# A minibinder against a Terrabacteria transcriptional repressor

The surface covered by the binder comprised an exposed β-strand, a neighboring helix with a largely nonpolar face, and adjoining loops. It belonged to a transcriptional repressor from the Terrabacteria group, of which the sequence below may be a single domain. The structures and all effects on binding were computed by a predictive model, not measured.

Target sequence: MPRPSPVRDRVRDLVLSGSLHAWTIEELLARVRKDVATADYSTVFRAVSYLEEKSLIRRVDLGDGRGRYETADRHHDHVQCERCGRISESGTRCLLENAADKVSKATGYKILSHHLVFTGLCPECAVAG

Starting binder, 63 residues: SPIEIIVALFLEDLEEFARENGIESVRLLAVIREDENSYVIYFMFRFSDGRERLVRLFLTIER

Predicted structure:
């Protein structure tokens, strides 16, 4: 097992707090560096991979070609800013959870993932308006 | 086909959500297959004031 690491500890705290939404490794690294300035990408990547292996986080595909993650036990719909491309949560629970159950029962297919992405403006772009 | 049934069921729930939240209508625009198990479905939400918003459903399925 790897040795204790302030980077690994900070990654775990940030990720599991539930404050991050559909984040990338690059975004996570930037936030970790606020507390551990020497944090590097490979260490953050390994910490994320460990959390994914433990099923505490999962990958999310939002169609923007970015490798994204979120906590495994939460599911919210997303808003993509049409101006800057930033992804945030819509603030609502998943609209289609009941449909996924009905689909599985009616067709025998399993819904492995479903993500609604609404188009809008993030707060920063909406203010710049 | 199975994807047509799946899309119809999702659309039904989106239409119910629209009625409950004052959204005038939901239209299916396209179903795009990205790979063997993955789809992107495009919907258009129309609001009573004439605004329209594109909504995308990213879906991964398995038999």
């Amino acid at each position: 097992m790897p040795r204790p690491s302030p980077v690994r500890d900070r990654v775990r705290d940030l990720v599991l707090s539930g404050s991050l939404h559909a984040w990338t490794i690059e975004e996570l690294l930037a936030r970790v560096r606020k507390d551990v300035a020497t944090a590097d990408y490979s260490t953050v990547f390994r910490a994320v991979s460990y959390l994914e292996e433990k099923s505490l986080i999962r990958r999310v595909d939002l169609g923007d070609g970015r490798g994204r993650y979120e906590t495994a036990d939460r599911h919210h719909d997303h808003v993509q800013c049409e101006r800057c491309g930033r992804i945030s949560e819509s603030g609502t629970r998943c609209l289609l959870e009941n449909a996924a159950d009905k689909v599985s029962k009616a067709t025998g297919y399993k819904i492995l993932s479903h993500h609604l992405v609404f188009t809008g403006l993030c707060p920063e772009c909406a203010v710049a308006g | 086909s199975p994807i047509e049934i799946i899309v119809a069921l999702f659309l039904e729930d989106l239409e119910e959500f629209a009625r409950e939240n004052g959204i005038e209508s939901v239209r299916l625009l396209a179903v795009i297959r990205e790979d063997e198990n993955s789809y992107v479905i495009y919907f258009m939400f129309r609001f009573s004031d004439g605004r329209e918003r594109l909504v995308r459903l990213f879906l991964t399925i398995e038999r």

Initially, the binder's third strand paired through backbone hydrogen bonds with the target strand spanning Lys110 to Thr119. Its first helix lay across target Leu95, Leu96, Ala99, Lys102 and Val103, reaching Thr107 and Tyr109. All substitutions below were made in the binder, each set on the best design so far.

## 1. Glu12Arg, Phe45Tyr, Arg56Gly

This combination underperformed the starting design in silico and was dropped. Helical Glu12 had formed a salt bridge with target Lys102, Phe45 in the second strand had touched target Phe118, and third-strand Arg56 had hydrogen-bonded to target Gln80 and Val117. The variant could not be placed reliably, so its contacts were unknown.

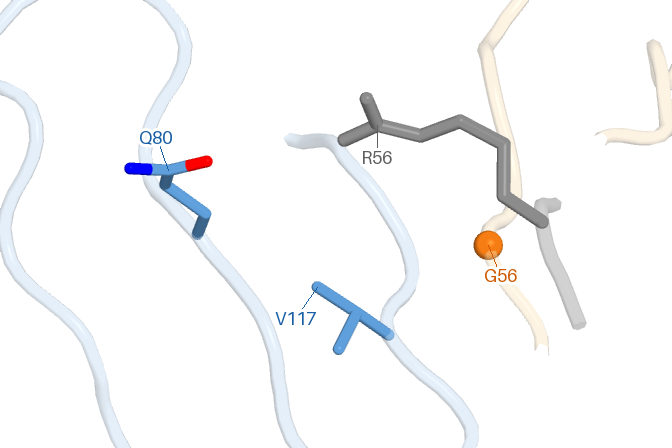
Arg56Gly beside target Gln80 and Val117, with the old side chain gray, the new one orange and target residues blue. In every panel, a dashed line is a polar contact in that particular model; some don't hold up in repeat predictions, and the text doesn't count them.

## 2. Pro2Asp, Phe58Ile, Glu62Arg

The variant outperformed the start in silico by a large margin and became the best design so far. Near the helix's beginning, Asp2 added a hydrogen bond to target Tyr109 that proline could not make. In the third strand, Ile58 exchanged target Gly63 and Val117 for Asp61 and His115 while keeping Leu62, and binder Arg56 gained a hydrogen bond to that leucine's backbone. Smaller, β-branched isoleucine may have fitted better beside this target loop. Binder Arg62 kept its backbone bond to target Lys110 despite their like charges.

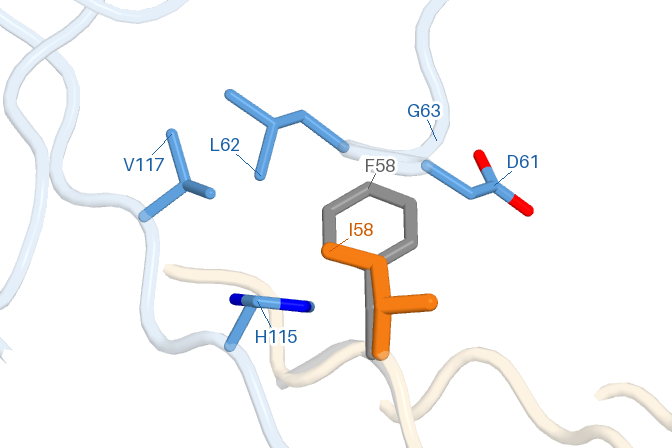
Phe58Ile with target Asp61, Leu62, Gly63, His115 and Val117.

## 3. Asp2Ser, Ile58Phe, Arg62Lys

These substitutions underperformed heavily in silico and were discarded. Ser2 lacked the hydrogen bond to target Tyr109, Phe58 returned to its original contacts, and binder Arg56 lost its packing against target Val117. Binder Lys62 preserved the strand pairing, suggesting that the cost lay at position 2 or 58.

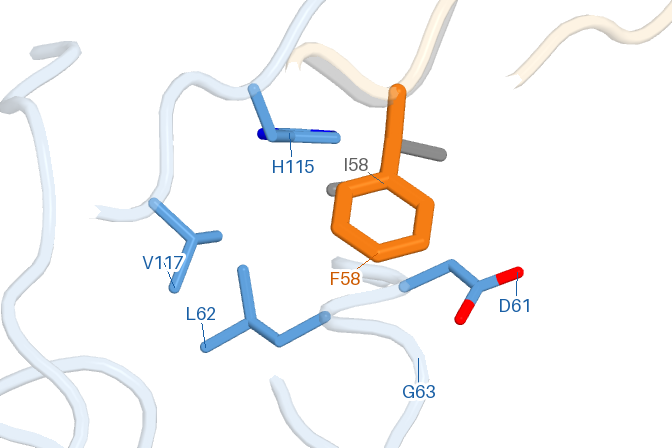
Ile58Phe with target Asp61, Leu62, Gly63, His115 and Val117.

## 4. Phe17Trp, Arg56Ser, Ile61Tyr

In silico, the design greatly underperformed the best design so far and was not kept. Helical Phe17 had covered target Leu95 and Phe118, while binder Ile61, late in the third strand, had met target Tyr109 and Ile111. Larger rings may have crowded these sites, and serine lacked Arg56's reach toward target Gln80, but no dependable complex emerged to test either explanation.

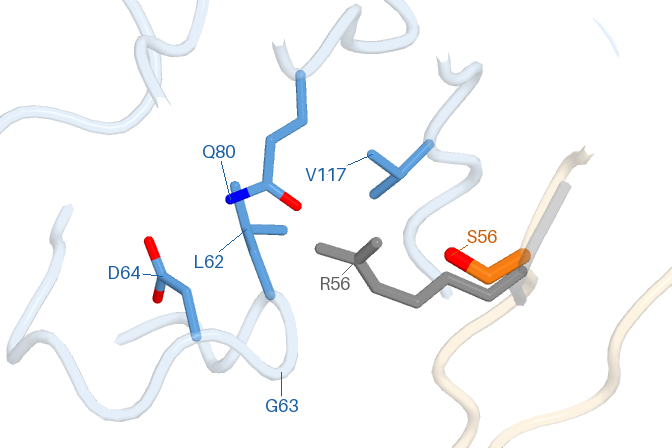
Arg56Ser near target Leu62, Gln80 and Val117.

## 5. Ile6Leu, Leu9Phe, Arg53Leu

In silico performance was essentially unchanged, and the set was not adopted. On the helix, Phe9 extended to target Ala106, but Leu6 lost target Tyr109, and binder Glu12 lost its salt bridge. Third-strand Leu53, like the arginine, only grazed the target. Gains and losses may have cancelled.

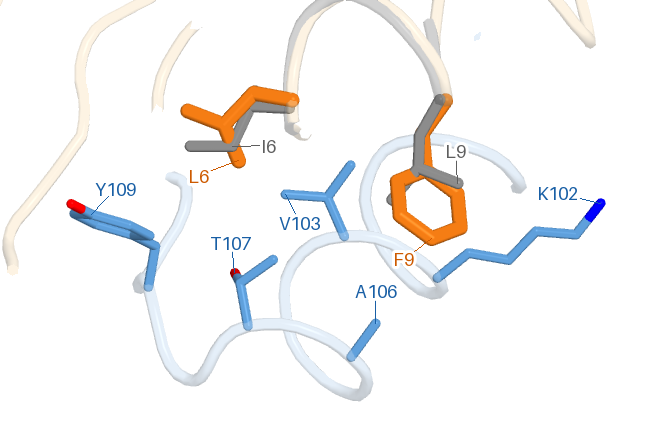
Leu9Phe and Ile6Leu with target Lys102, Val103, Ala106 and Tyr109.

## 6. Glu12Arg, Arg53Gln, Leu59Phe

This variant roughly matched the best design so far in silico and did not replace it. Gln53 engaged target Phe118 and hydrogen-bonded to the Thr119 backbone, while third-strand Phe59 shifted from target Ile111 to His114. Arg12 made no lasting contact, and binder Asp2 lost its hydrogen bond. The salt bridge from position 12 therefore seemed dispensable, at least in this combination.

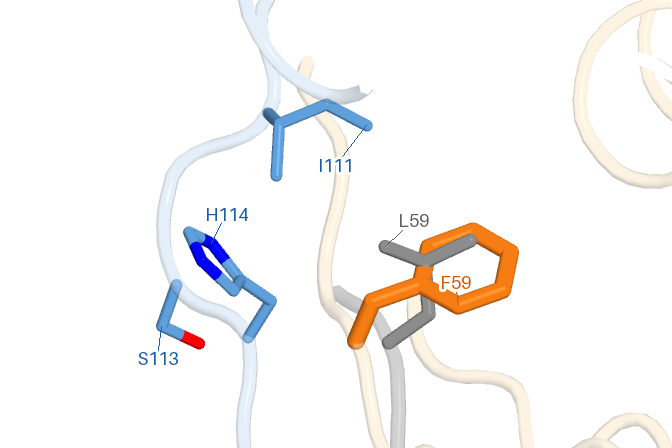
Leu59Phe with target Ile111, Ser113 and His114.

## 7. Asp13Lys, Val40Thr, Ile58Phe

The trio underperformed markedly in silico and was set aside. Helical Lys13 gave up aspartate's salt bridge to target Lys102 and hydrogen bond to Ala99, instead lying against Leu96 and Ala99. Second-strand position 40 made no steady contact with either side chain. Phe58 again took up target Val117 as binder Arg56 lost its packing there, hinting at competition for space.

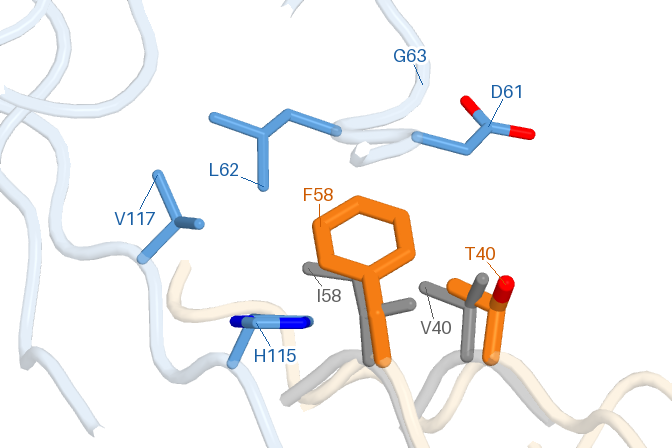
Ile58Phe and Val40Thr, with target Asp61, Leu62, His115 and Val117.

## 8. Leu9Thr, Arg56Tyr, Arg63Ile

Here the design underperformed by a wide margin in silico, and nothing was retained. Tyr56 reproduced the arginine's hydrogen bonds, and Thr9 still touched target Lys102 and Val103, although threonine is less hydrophobic and less suited to helices than leucine. The binder's terminal Ile63 lost a hydrogen bond to target Tyr109, and its Glu12 lost the salt bridge. These modest changes did not fully explain the decline.

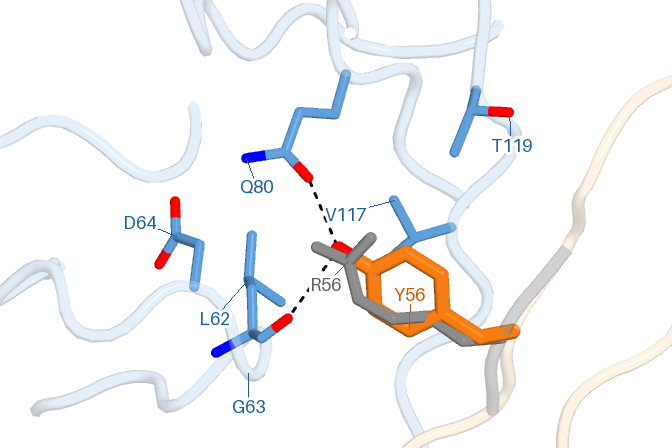
Arg56Tyr with target Leu62, Gln80, Val117 and Thr119.

## 9. Ile6Met, Asp13Lys, Arg53Gln

Together these outperformed the best design so far in silico, and all were carried forward. Flexible Met6 added target Thr107 to its contacts with Val103 and Tyr109. Lys13 traded polar bonds for contact with target Leu96, plausibly through its aliphatic stem, and Gln53 again engaged target Phe118 and Thr119. The success of a design containing Lys13 pointed toward Phe58 as the likelier liability in trial 7.

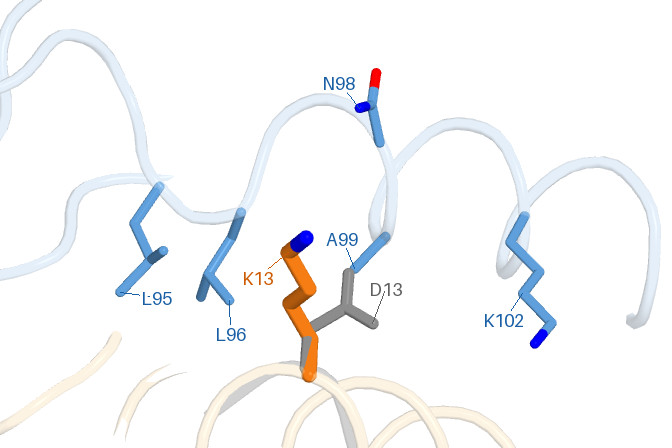
Asp13Lys with target Leu96, Ala99 and Lys102.

## 10. Met6Tyr, Glu12Arg, Arg56Lys

Severe in silico underperformance ruled out this set. No trustworthy binding arrangement was predicted. A rigid tyrosine may not have fitted Met6's site between target Val103, Thr107 and Tyr109, and lysine kept the charge of Arg56 without its branched hydrogen-bonding group. Arg12, tolerated in trial 6, was a less likely cause.

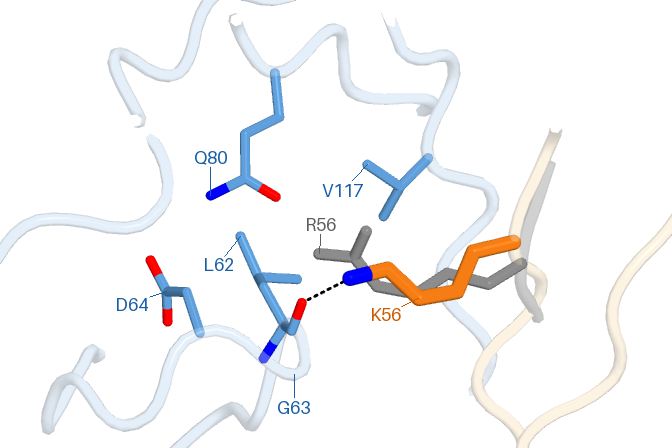
Arg56Lys near target Leu62, Gln80 and Val117.

## 11. Leu9Tyr, Leu57Ile, Leu59Asn

The resulting binder strongly underperformed in silico and was abandoned. Tyr9 reached target Ala106, as phenylalanine had, and third-strand Ile57 kept target Leu96 while exchanging His114 for Leu116. Asn59 lost target Ile111 and merely brushed Ser113 and His114. Binder Met6, Phe10 and Leu14 also shed contacts, suggesting that a polar residue at 59 may have loosened the nonpolar interface.

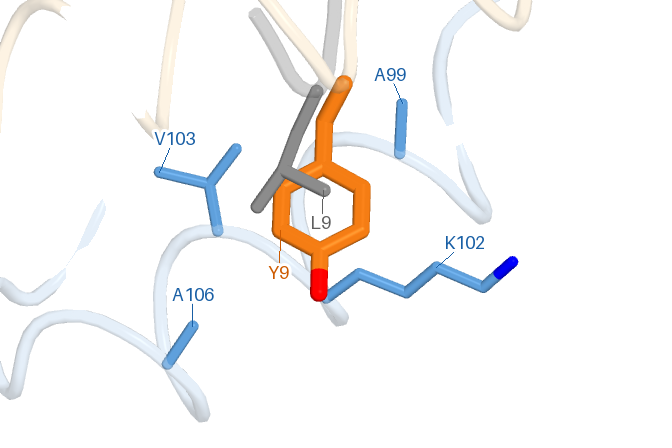
Leu9Tyr with target Ala99, Lys102, Val103 and Ala106.

## 12. Glu12Ala, Ile58Phe, Ile61Lys

This design, too, underperformed sharply in silico and was rejected. Its placement was too uncertain to assign contacts. Ala12 could not form a salt bridge, phenylalanine restored bulk beside target Leu62, and binder Lys61 introduced charge where isoleucine had rested against target Tyr109.

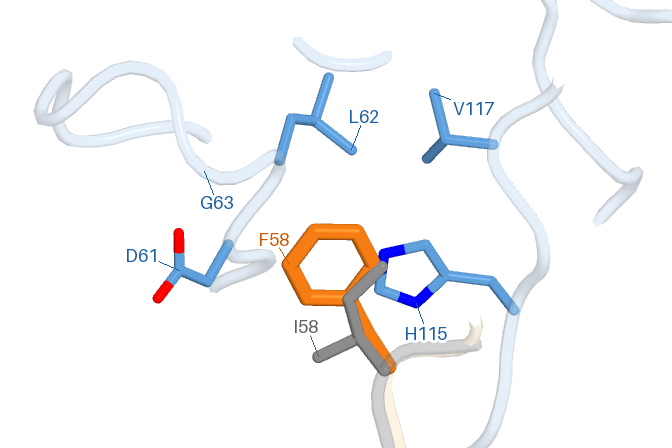
Ile58Phe near target Asp61, Leu62, His115 and Val117.

## 13. Ile5Gly, Leu9Glu, Thr60Met

Relative to the best design so far, the variant underperformed in silico and went no further. Glu9 gained a salt bridge to target Lys102, but Gly5 lost target Thr107 and may have weakened the helix. Third-strand Met60 retained the backbone pairing without threonine's side-chain hydrogen bond to target Ser113. The new charge pair apparently did not compensate.

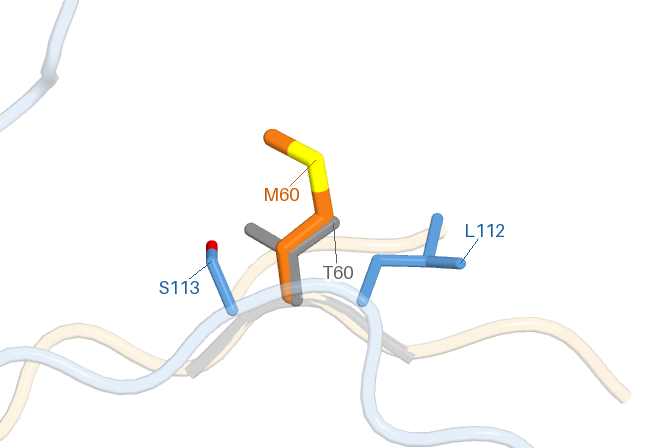
Thr60Met with target Leu112 and Ser113.

## 14. Ile3Met, Glu34Arg, Val55Leu

The combination outperformed the best design so far in silico and took its place. First-strand Arg34 formed a salt bridge with target Asp61, where glutamate had made no stable contact, offering the most evident explanation. Helical Met3 only skimmed target Tyr109, and third-strand Leu55 kept valine's partners, target Leu116 and Phe118. Binder Asp2 switched its hydrogen bond from target Tyr109 to the Gly108 backbone.

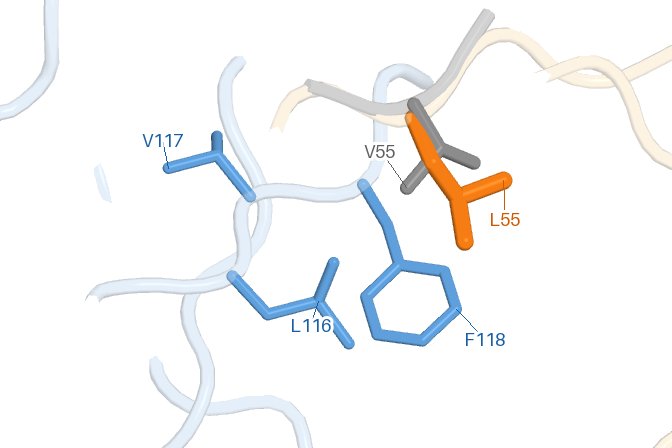
Val55Leu with target Leu116, Val117 and Phe118.

## 15. Leu9Ile, Phe17Tyr, Leu55Val

The variant performed about equally in silico, so the best design so far stood. Ile9 added target Ala99, Tyr17 stayed against target Leu95, and Val55 preserved leucine's contacts. These conservative exchanges seemed tolerated, suggesting that Leu55 had contributed little to the preceding gain.

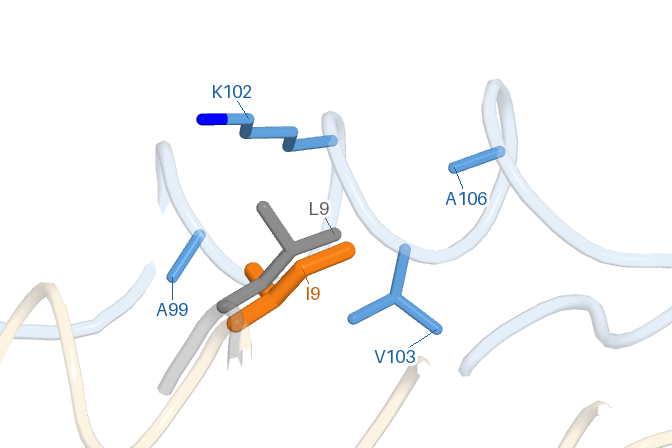
Leu9Ile with target Ala99, Lys102, Val103 and Ala106.

## 16. Leu14Ile, Phe17Glu, Ile58Phe

A large in silico underperformance followed, and the substitutions were dropped. On the helix, Ile14 kept target Leu96 but lost Leu95, and Glu17 put a carboxylate against that nonpolar residue. Phe58 once more contacted target Val117, while binder Arg56 lost both its packing there and its hydrogen bond to target Leu62, again consistent with crowding.

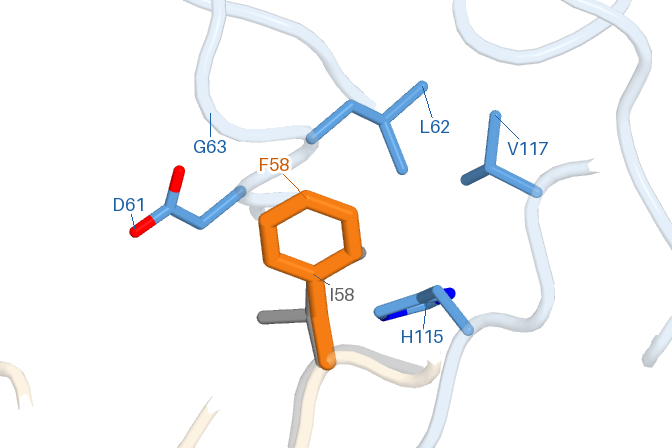
Ile58Phe with target Leu62, Gly63, His115 and Val117.

## 17. Leu14Phe, Arg34Asp, Arg62Glu

These changes underperformed substantially in silico and were not kept. Asp34 replaced the salt bridge to target Asp61 with a probably repulsive pairing. Phe14 added target Leu116, and binder Glu62 removed the like charge beside target Lys110 without forming a salt bridge. Binder Asp2 also lost its contacts with target Thr107 and Gly108.

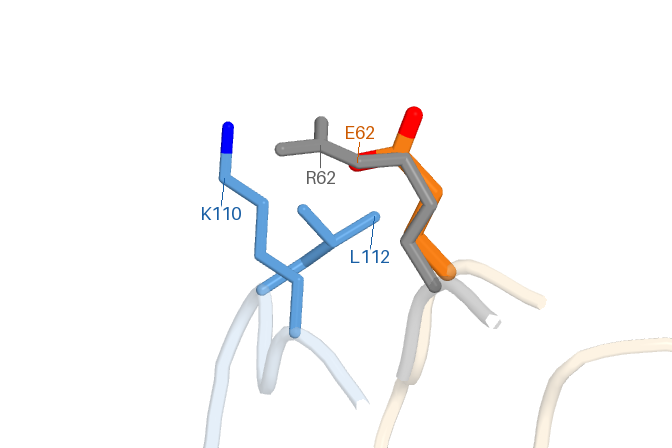
Arg62Glu with target Lys110 and Leu112.

## What the predictions favored

The overall best design came from trial 14. It greatly outperformed the start in silico, with a confidently predicted interface, and carried Pro2Asp, Ile3Met, Ile6Met, Asp13Lys, Glu34Arg, Arg53Gln, Val55Leu, Phe58Ile and Glu62Arg.

Final sequence: SDMEIMVALFLEKLEEFARENGIESVRLLAVIRRDENSYVIYFMFRFSDGREQLLRLILTIRR

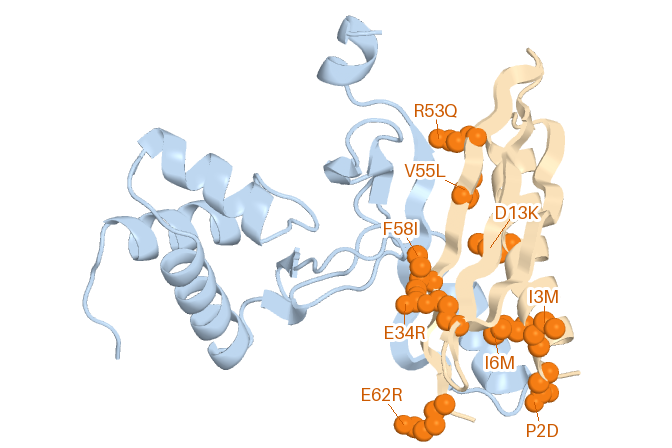
The final complex, with the target pale blue, the binder pale orange and side chains differing from the start as orange spheres.

Because substitutions came in groups, preferences at individual positions remained inferences. The predictions favored a binder strand, residues 54 to 62, paired with target Lys110 to Thr119. Along it, they favored Arg56 reaching target Gln80 and the Leu62 backbone, compact Ile58 beside that loop, Thr60 bonding to target Ser113, and nonpolar side chains at 55, 57, 59 and 61. Gln53 extended the contact to target Phe118 and Thr119.

On the binder helix, hydrophobic residues at 5, 6, 9, 10 and 14, with an aromatic ring at 17, suited the target surface from Leu95 to Tyr109. At the edges, the predictions favored Asp2 as a hydrogen-bond acceptor near target Gly108 and Tyr109, and positive Arg34 opposite target Asp61. Salt bridges to target Lys102 appeared optional.

Every trial that replaced binder Arg56 or restored Phe58 underperformed. The predictions also argued against an acidic residue at 34, and against polar or charged replacements at the binder's hydrophobic positions 9, 59 and 61, or glutamate at 17.